# Substitutions in a minibinder against a nucleotidyltransferase domain protein

Target, a nucleotidyltransferase domain-containing protein from Candidatus Acidulodesulfobacterales: MNNINIQYKDTENTVVILHKAKKIITEEIEKADYKVEAIYLFGSRARGDYKEDSDRDFFVITDKNILKEDMKLMLRSIRRKMADDNISNDVIVKSRYIYENQKRDTGFLSYYVNKKGISL

Starting binder, 92 residues: EDALTKALKAMGMSDEVVKFFTKRFKKNGAEKLADEDDELYDDLFEHVEKISSNKEKRERLESIVSSASSNSDPVVKKALKIIDSIIKQVFL

Computed backbone of the complex, before any changes:
Amino acid sequence: MNNINIQYKDTENTVVILHKAKKIITEEIEKADYKVEAIYLFGSRARGDYKEDSDRDFFVITDKNILKEDMKLMLRSIRRKMADDNISNDVIVKSRYIYENQKRDTGFLSYYVNKKGISL
Amino acid sequence: EDALTKALKAMGMSDEVVKFFTKRFKKNGAEKLADEDDELYDDLFEHVEKISSNKEKRERLESIVSSASSNSDPVVKKALKIIDSIIKQVFL
């Protein structure tokens, strides 16, 4: 029996959107020779208090620190591919080392992702 | 003075540079802003990075962007979303 999450009004559309976003993020980051170790949904969509036109906020954990020029190019490519698929989005990328250092400090996004993020 | 102008000035931009960025935002329109103007995004990113070591400037920029009320101008809303995304990437 398939589990259907009744809490999500547009569950089928949400699943399609999240699948497309995960694929775009993973492929573009791995083209630059980084590995995606995790992707979390955070923000209003993760909390359940979103509006229909709210962004989907993605927090991505990579295997190693990303060089500044690589970050610019991968974020550029992700933005374009997300826009092509009509995915209103915000994508934040942190290395595993940065995430682990910040996840217990309330001054950083990593803290809130560690507590309330939804693993994709 | 709107929230976008305040944010750009908080990044250390002169009045002349603010006018330059505002003109580019309006030229692109909300739909194409960061998607098709990579130089604009990169320029904003670098300005945010330049203040990232200064706690007072970081907190001021964060406060301006987070306190921005709803704005009916779609270009201003999109520009503030782009700046907010860069803040998250660089500061947070």

The site comprised a basic helical face of the target (K68, K72, R76, R79, R80, with nonpolar M71, L75 and A83), a strand from D90 to K94, and a loop carrying L109. Binder helices 3 and 4 lay against the basic face, and helix 6 met the strand. All structures and binding outcomes here were computed, with no affinity measurements behind them.

Each design was compared with the template, the best binder up to that point and initially the starting sequence. Substitutions were carried forward only where stated.

## D38->E

In silico, the D38->E variant's affinity declined relative to the template. From helix 4, D38 had formed salt bridges with target R76, R79 and R80, whereas glutamate reached only R76. Binder D42 also lost its bridge to R76. The shorter side chain probably placed its charge better among the arginines.

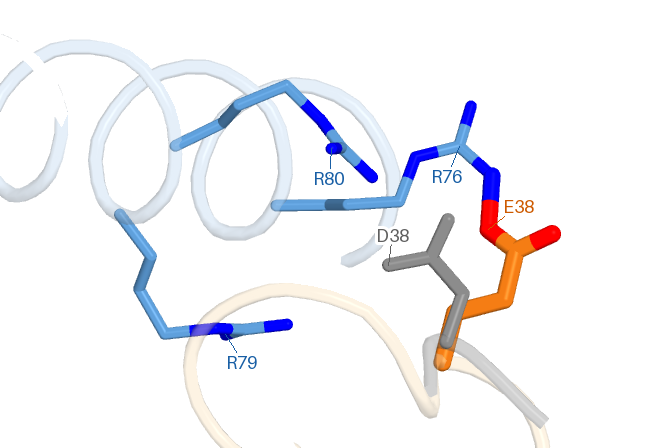
D38->E beside target R76, R79 and R80, with the old side chain gray, the new one orange and target residues blue. Throughout, dashed lines are the polar contacts of just the one model drawn; a bond that most other predictions lack is treated as absent in the text.

## K88->Y

The K88->Y variant was predicted to engage the target far less strongly than the template did. In helix 6, K88 had paired with target D90, packed against I92 and L109, and made a backbone hydrogen bond with K94. The variant could not be placed reliably, perhaps because tyrosine removed the charge and added a rigid ring.

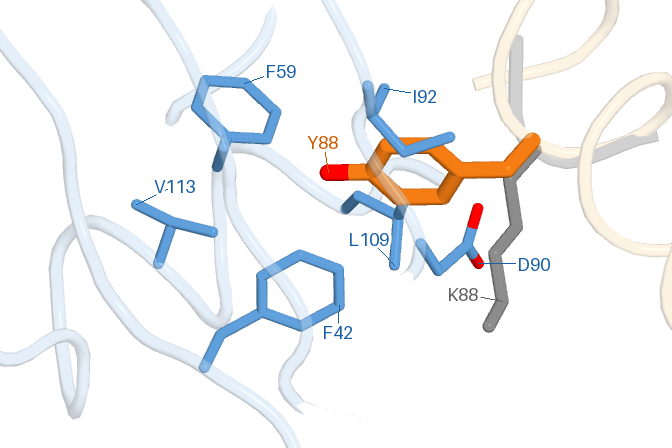
K88->Y overlaid on the template's pose, near target D90, I92 and L109.

## E49->S

With E49->S, the modelled binder held the target about as well as before. E49, in helix 4, had packed against target K68 and formed a salt bridge with it. Serine made no lasting contact, but binder E46 picked up a bridge to K68, which may have compensated.

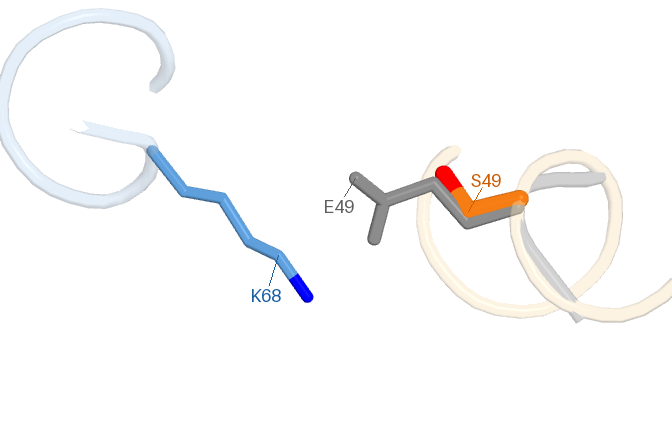
E49->S beside target K68.

## E46->I

The computed affinity of the E46->I variant fell far below the template's. E46, in helix 4, had formed a salt bridge with target K72. With isoleucine, no dependable binding arrangement emerged, suggesting that a hydrocarbon was a poor partner for this charged patch.

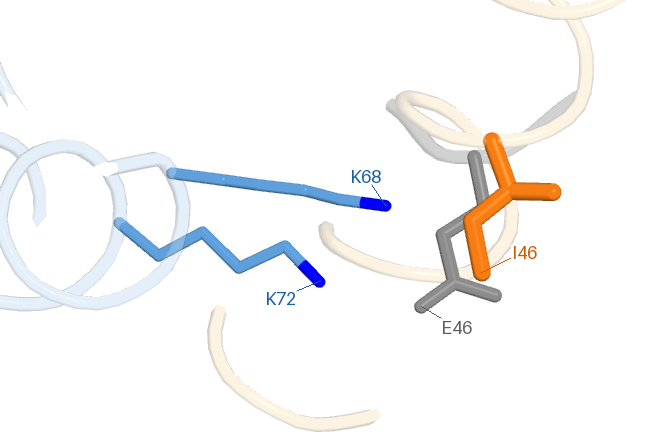
E46->I overlaid on the template's pose, near target K68 and K72.

## Q89->W

The Q89->W variant engaged the target much less strongly than the template in the prediction. From helix 6, Q89 had rested against target M71, L75 and I92 and hydrogen-bonded to the backbone of V93, with a backbone hydrogen bond to K94 as well. The variant's placement was uncertain. An indole was probably too bulky and could not reproduce the amide's hydrogen bonding.

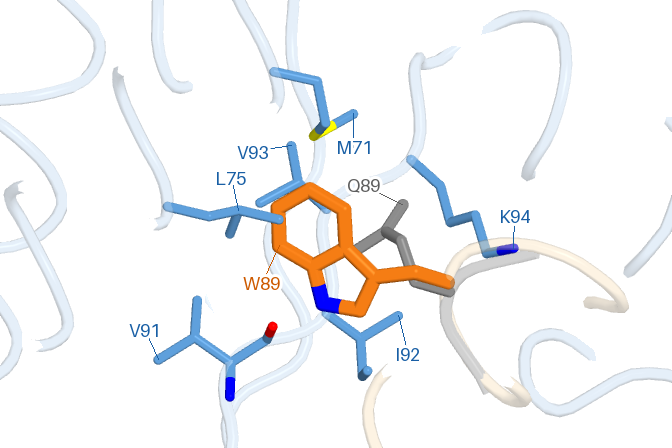
Q89->W overlaid on the template's pose, among target M71, L75 and V91 to K94.

## D35->E

With D35->E, the binder was expected to bind much as before. D35, in helix 3, had a backbone hydrogen bond with target R80 and leaned on A83. Glutamate kept the A83 contact, while the R80 bond and one between binder A34 and target R79 disappeared. Those backbone bonds apparently contributed little.

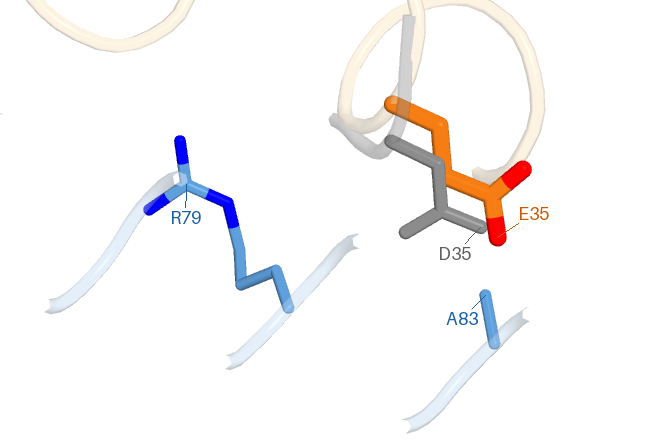
D35->E beside target R79 and A83.

## E46->Q

In silico, the E46->Q variant's affinity dropped sharply from the template's, and the complex could not be modelled with confidence. Glutamine has nearly the shape of glutamate but cannot form its salt bridge with target K72. Together with the isoleucine result, this pointed to negative charge as the requirement here.

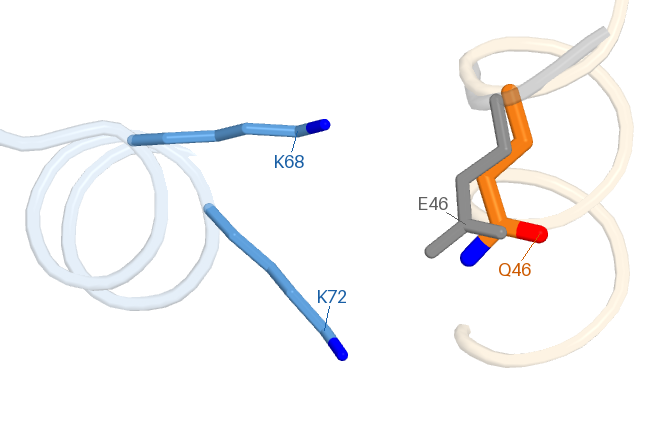
E46->Q beside target K68 and K72.

## S85->R

The S85->R variant was predicted to engage the target less strongly than the template did. S85, in helix 6, had hydrogen-bonded to target D90. Arginine packed against D90, formed a salt bridge with it and reached the backbone of target N89, while binder A34 lost its bond to target R79. The added contacts did not explain the decline, though crowding near the existing pair of binder K88 and target D90 was a possibility.

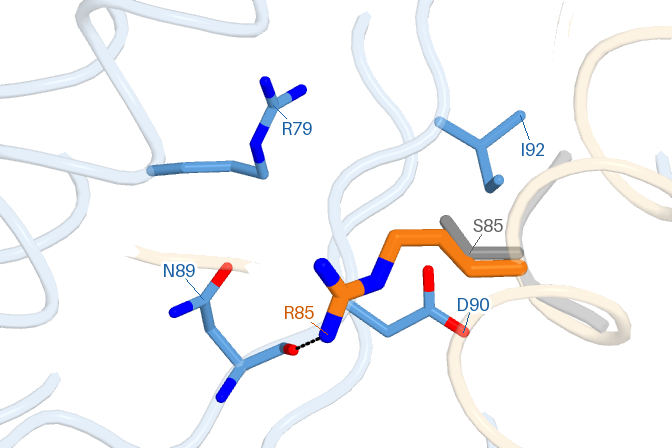
S85->R beside target R79, N89, D90 and I92.

## K88->F

With K88->F, the binder was expected to bind far less avidly. As with tyrosine, no trustworthy complex resulted. Nonpolar neighbors such as target I92 and L109 were seemingly not enough to favor a ring. Lysine offered both a flexible hydrocarbon stem for them and a charged tip for D90.

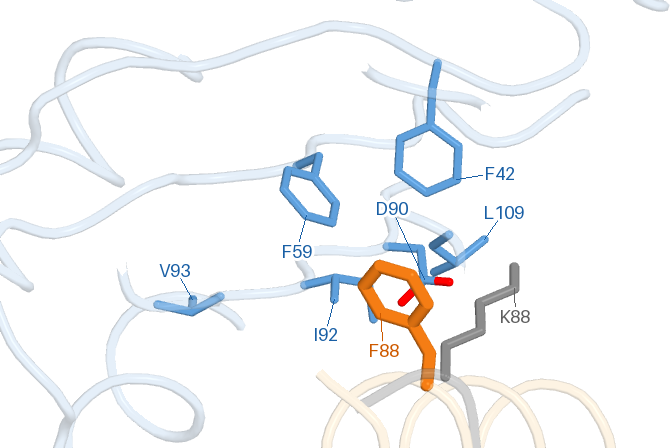
K88->F overlaid on the template's pose, near target D90, I92 and L109.

## Q89->S

The Q89->S variant's computed affinity declined steeply relative to the template, and its position on the target was unresolved. Serine was probably too short to pack against target L75 and I92 while reaching the strand backbone, as glutamine had. Polarity alone did not appear sufficient.

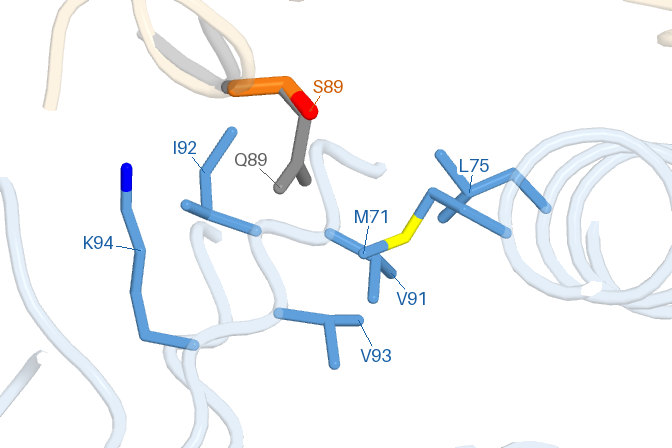
Q89->S overlaid on the template's pose, among target M71, L75 and V91 to K94.

## Y41->D

The modelled Y41->D variant engaged the target less strongly than the template did. Y41, in helix 4, had lain against target R79, whereas aspartate only grazed R76. Binder D38 lost its bridge to R79 and helix 3 lost contacts, although binder F45 gained packing against target K68 and K72. Even among arginines, a broad ring seemed more useful here than another acid.

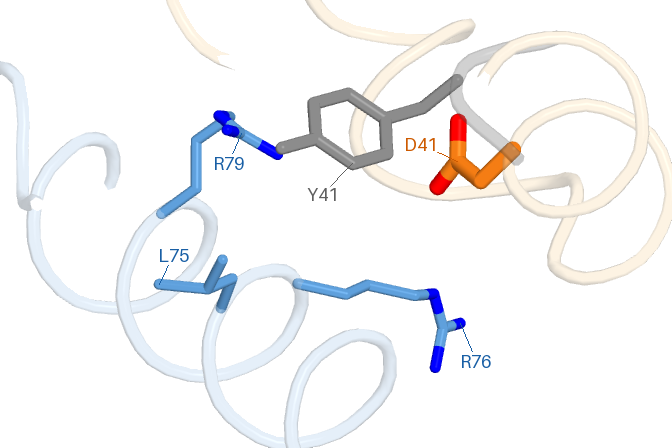
Y41->D beside target L75, R76 and R79.

## E49->R

With E49->R, the binder was predicted to bind less avidly. Arginine still packed against target K68, but replaced a salt bridge with neighboring positive charges. Since serine had been tolerated, repulsion was a likelier cause than loss of the bridge.

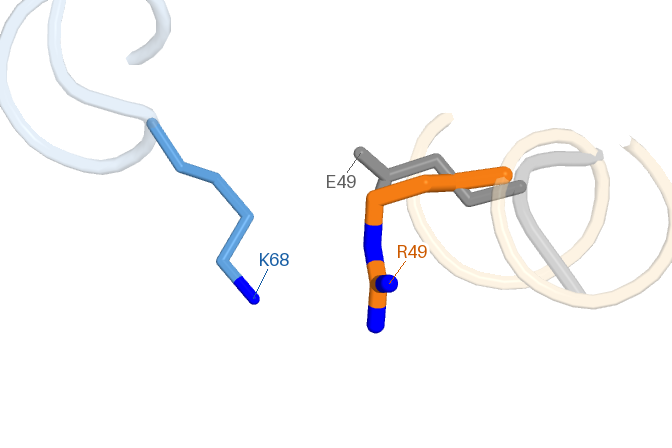
E49->R beside target K68.

## Q89->N

In silico, the Q89->N variant's affinity improved over the template. Asparagine gave up glutamine's contact with target M71, kept those with L75, I92, V93 and K94, and added a hydrogen bond to the backbone of V91. Binder F45 now packed against M71, and binder Y41 and D42 against R76, while binder A34 and D38 lost their bonds to R79. The shorter amide plausibly matched the strand better and let helix 4 settle closer. This design became the template.

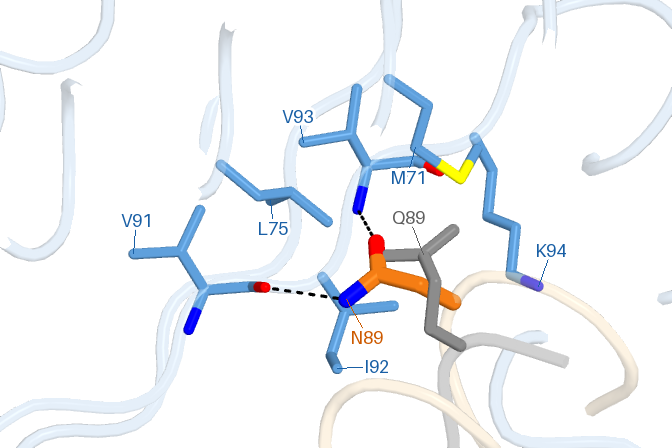
Q89->N among target M71, L75 and V91 to K94.

## A34->S

The A34->S variant was predicted to engage the target about as strongly as the new template did. A34, in helix 3, no longer had a persistent contact, and serine merely brushed target R80. A small hydroxyl at the edge of the interface seemed to matter little.

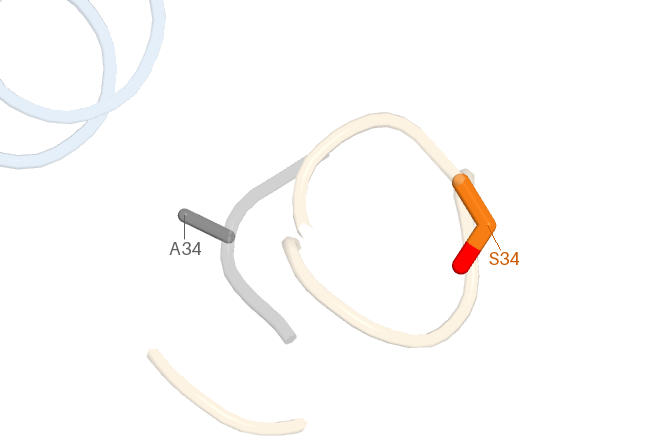
A34->S with the template overlaid on the variant's pose and no target residue close enough to draw.

## Y41->W

With Y41->W, the binder was expected to bind just about as before. In this template, Y41 packed against target L75, R76 and R79. Tryptophan did the same and added a hydrogen bond to the backbone of K72, without evident benefit. Either ring apparently covered the leucine and the arginine stems adequately.

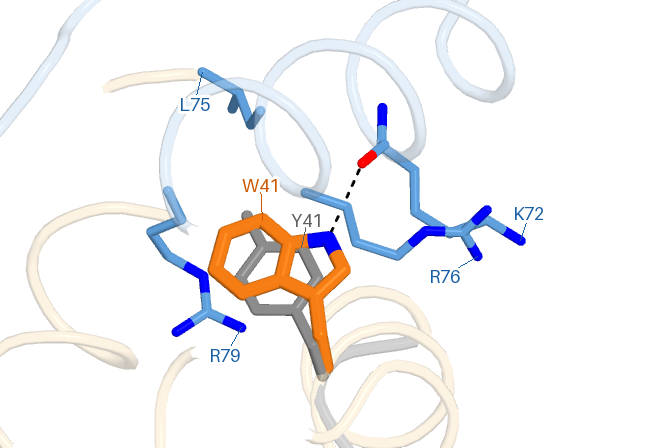
Y41->W beside target K72, L75, R76 and R79.

## E49->F

The E49->F variant's computed affinity fell far below the template's. Glutamate had packed against target K68, but phenylalanine lay against K72 instead. The binder shifted on the target, and its I82 lost contact with target R79. The ring may have favored a different, poorer seating, a problem the small serine had not raised.

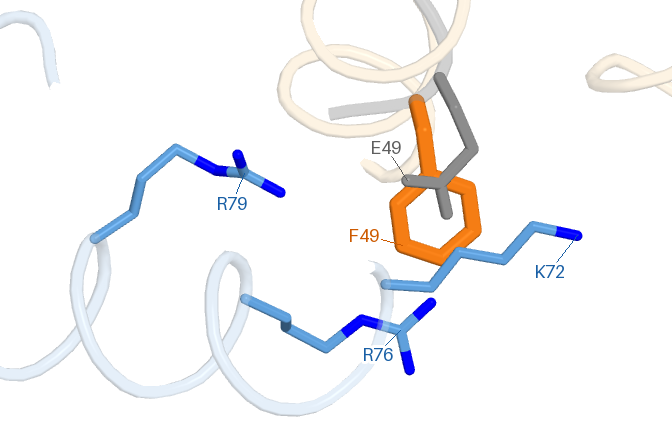
E49->F with the template overlaid on the variant's pose, near target K72, R76 and R79.

## L33->A

The L33->A variant engaged the target more strongly than the template in the prediction. Neither leucine nor alanine at this helix 3 position touched the target consistently, so the contacts did not explain the gain. An indirect effect on the binder's own packing was conceivable. This design became the template.

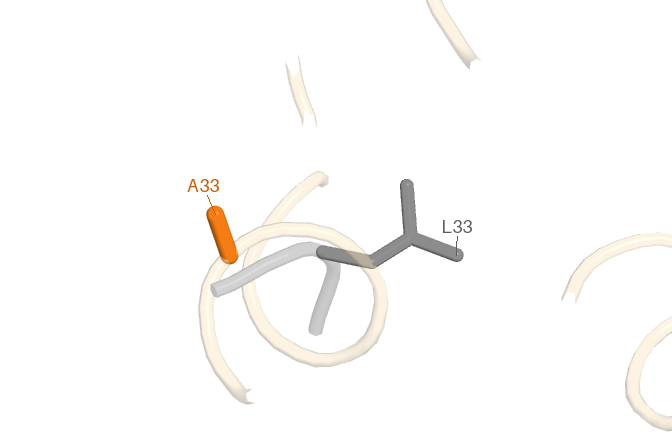
L33->A, with no target residue close enough to draw.

## D37->I

With D37->I, the binder was expected to bind far less avidly. D37, in the loop between helices 3 and 4, had no stable target contact. Isoleucine packed against target R79, but binder D35 lost its salt bridge to R79, and both it and binder K32 left target A83. Aspartate may have shaped the loop that positioned helix 3.

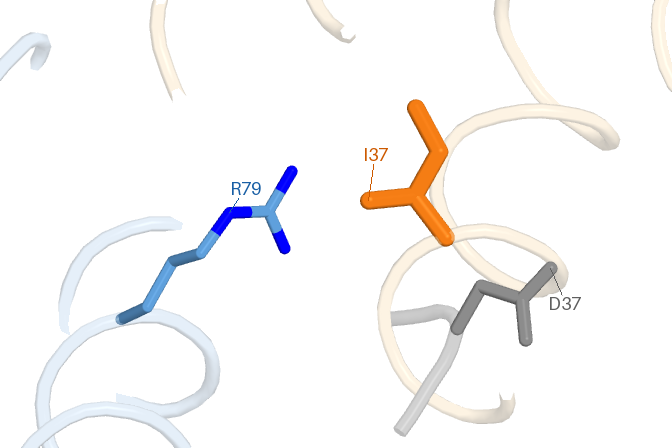
D37->I beside target R79.

## The resulting binder

The best design overall carried L33->A + Q89->N. It was predicted to bind far better than the starting binder, with a confidently modelled interface.

Final sequence: EDALTKALKAMGMSDEVVKFFTKRFKKNGAEKAADEDDELYDDLFEHVEKISSNKEKRERLESIVSSASSNSDPVVKKALKIIDSIIKNVFL

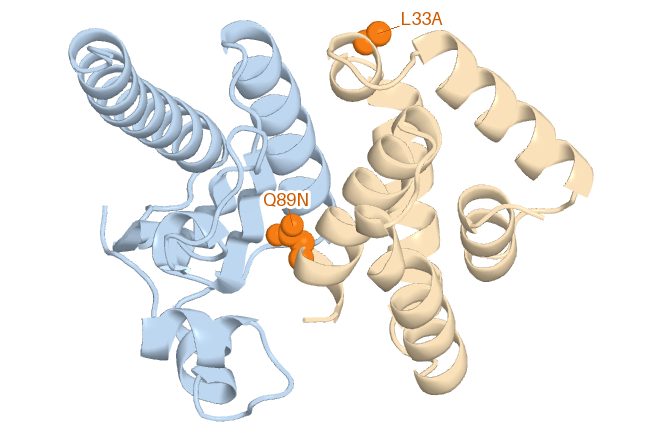
The final complex, with the target pale blue, the binder pale orange and the side chains changed from the start as orange spheres.

## What the predictions favored

Against the basic helix, the predictions favored well-placed acids on the binder: glutamate at 46 for target K72, and aspartate at 38 for R80 and R76. Binder D35 and D42 added bridges to target R79 and R76, and position 35 had also accepted glutamate. Position 41 suited tyrosine or tryptophan over target L75 and the arginine stems, while binder F45, never varied, covered target M71.

At the strand, the preferred binder residues were asparagine at 89 for the backbone of target V91 and V93, lysine at 88 for target D90, I92 and L109, and serine at 85 for D90. Away from direct contact, alanine was favored at 33 and aspartate at 37.

The predictions argued against neutralizing 46, lengthening 38, rings at 88, tryptophan or serine at 89, aspartate at 41, arginine at 85 and isoleucine at 37. Position 49 tolerated serine but not arginine or phenylalanine. An added contact was no guarantee of better predicted binding, and it mattered whether the rest of the interface stayed in place.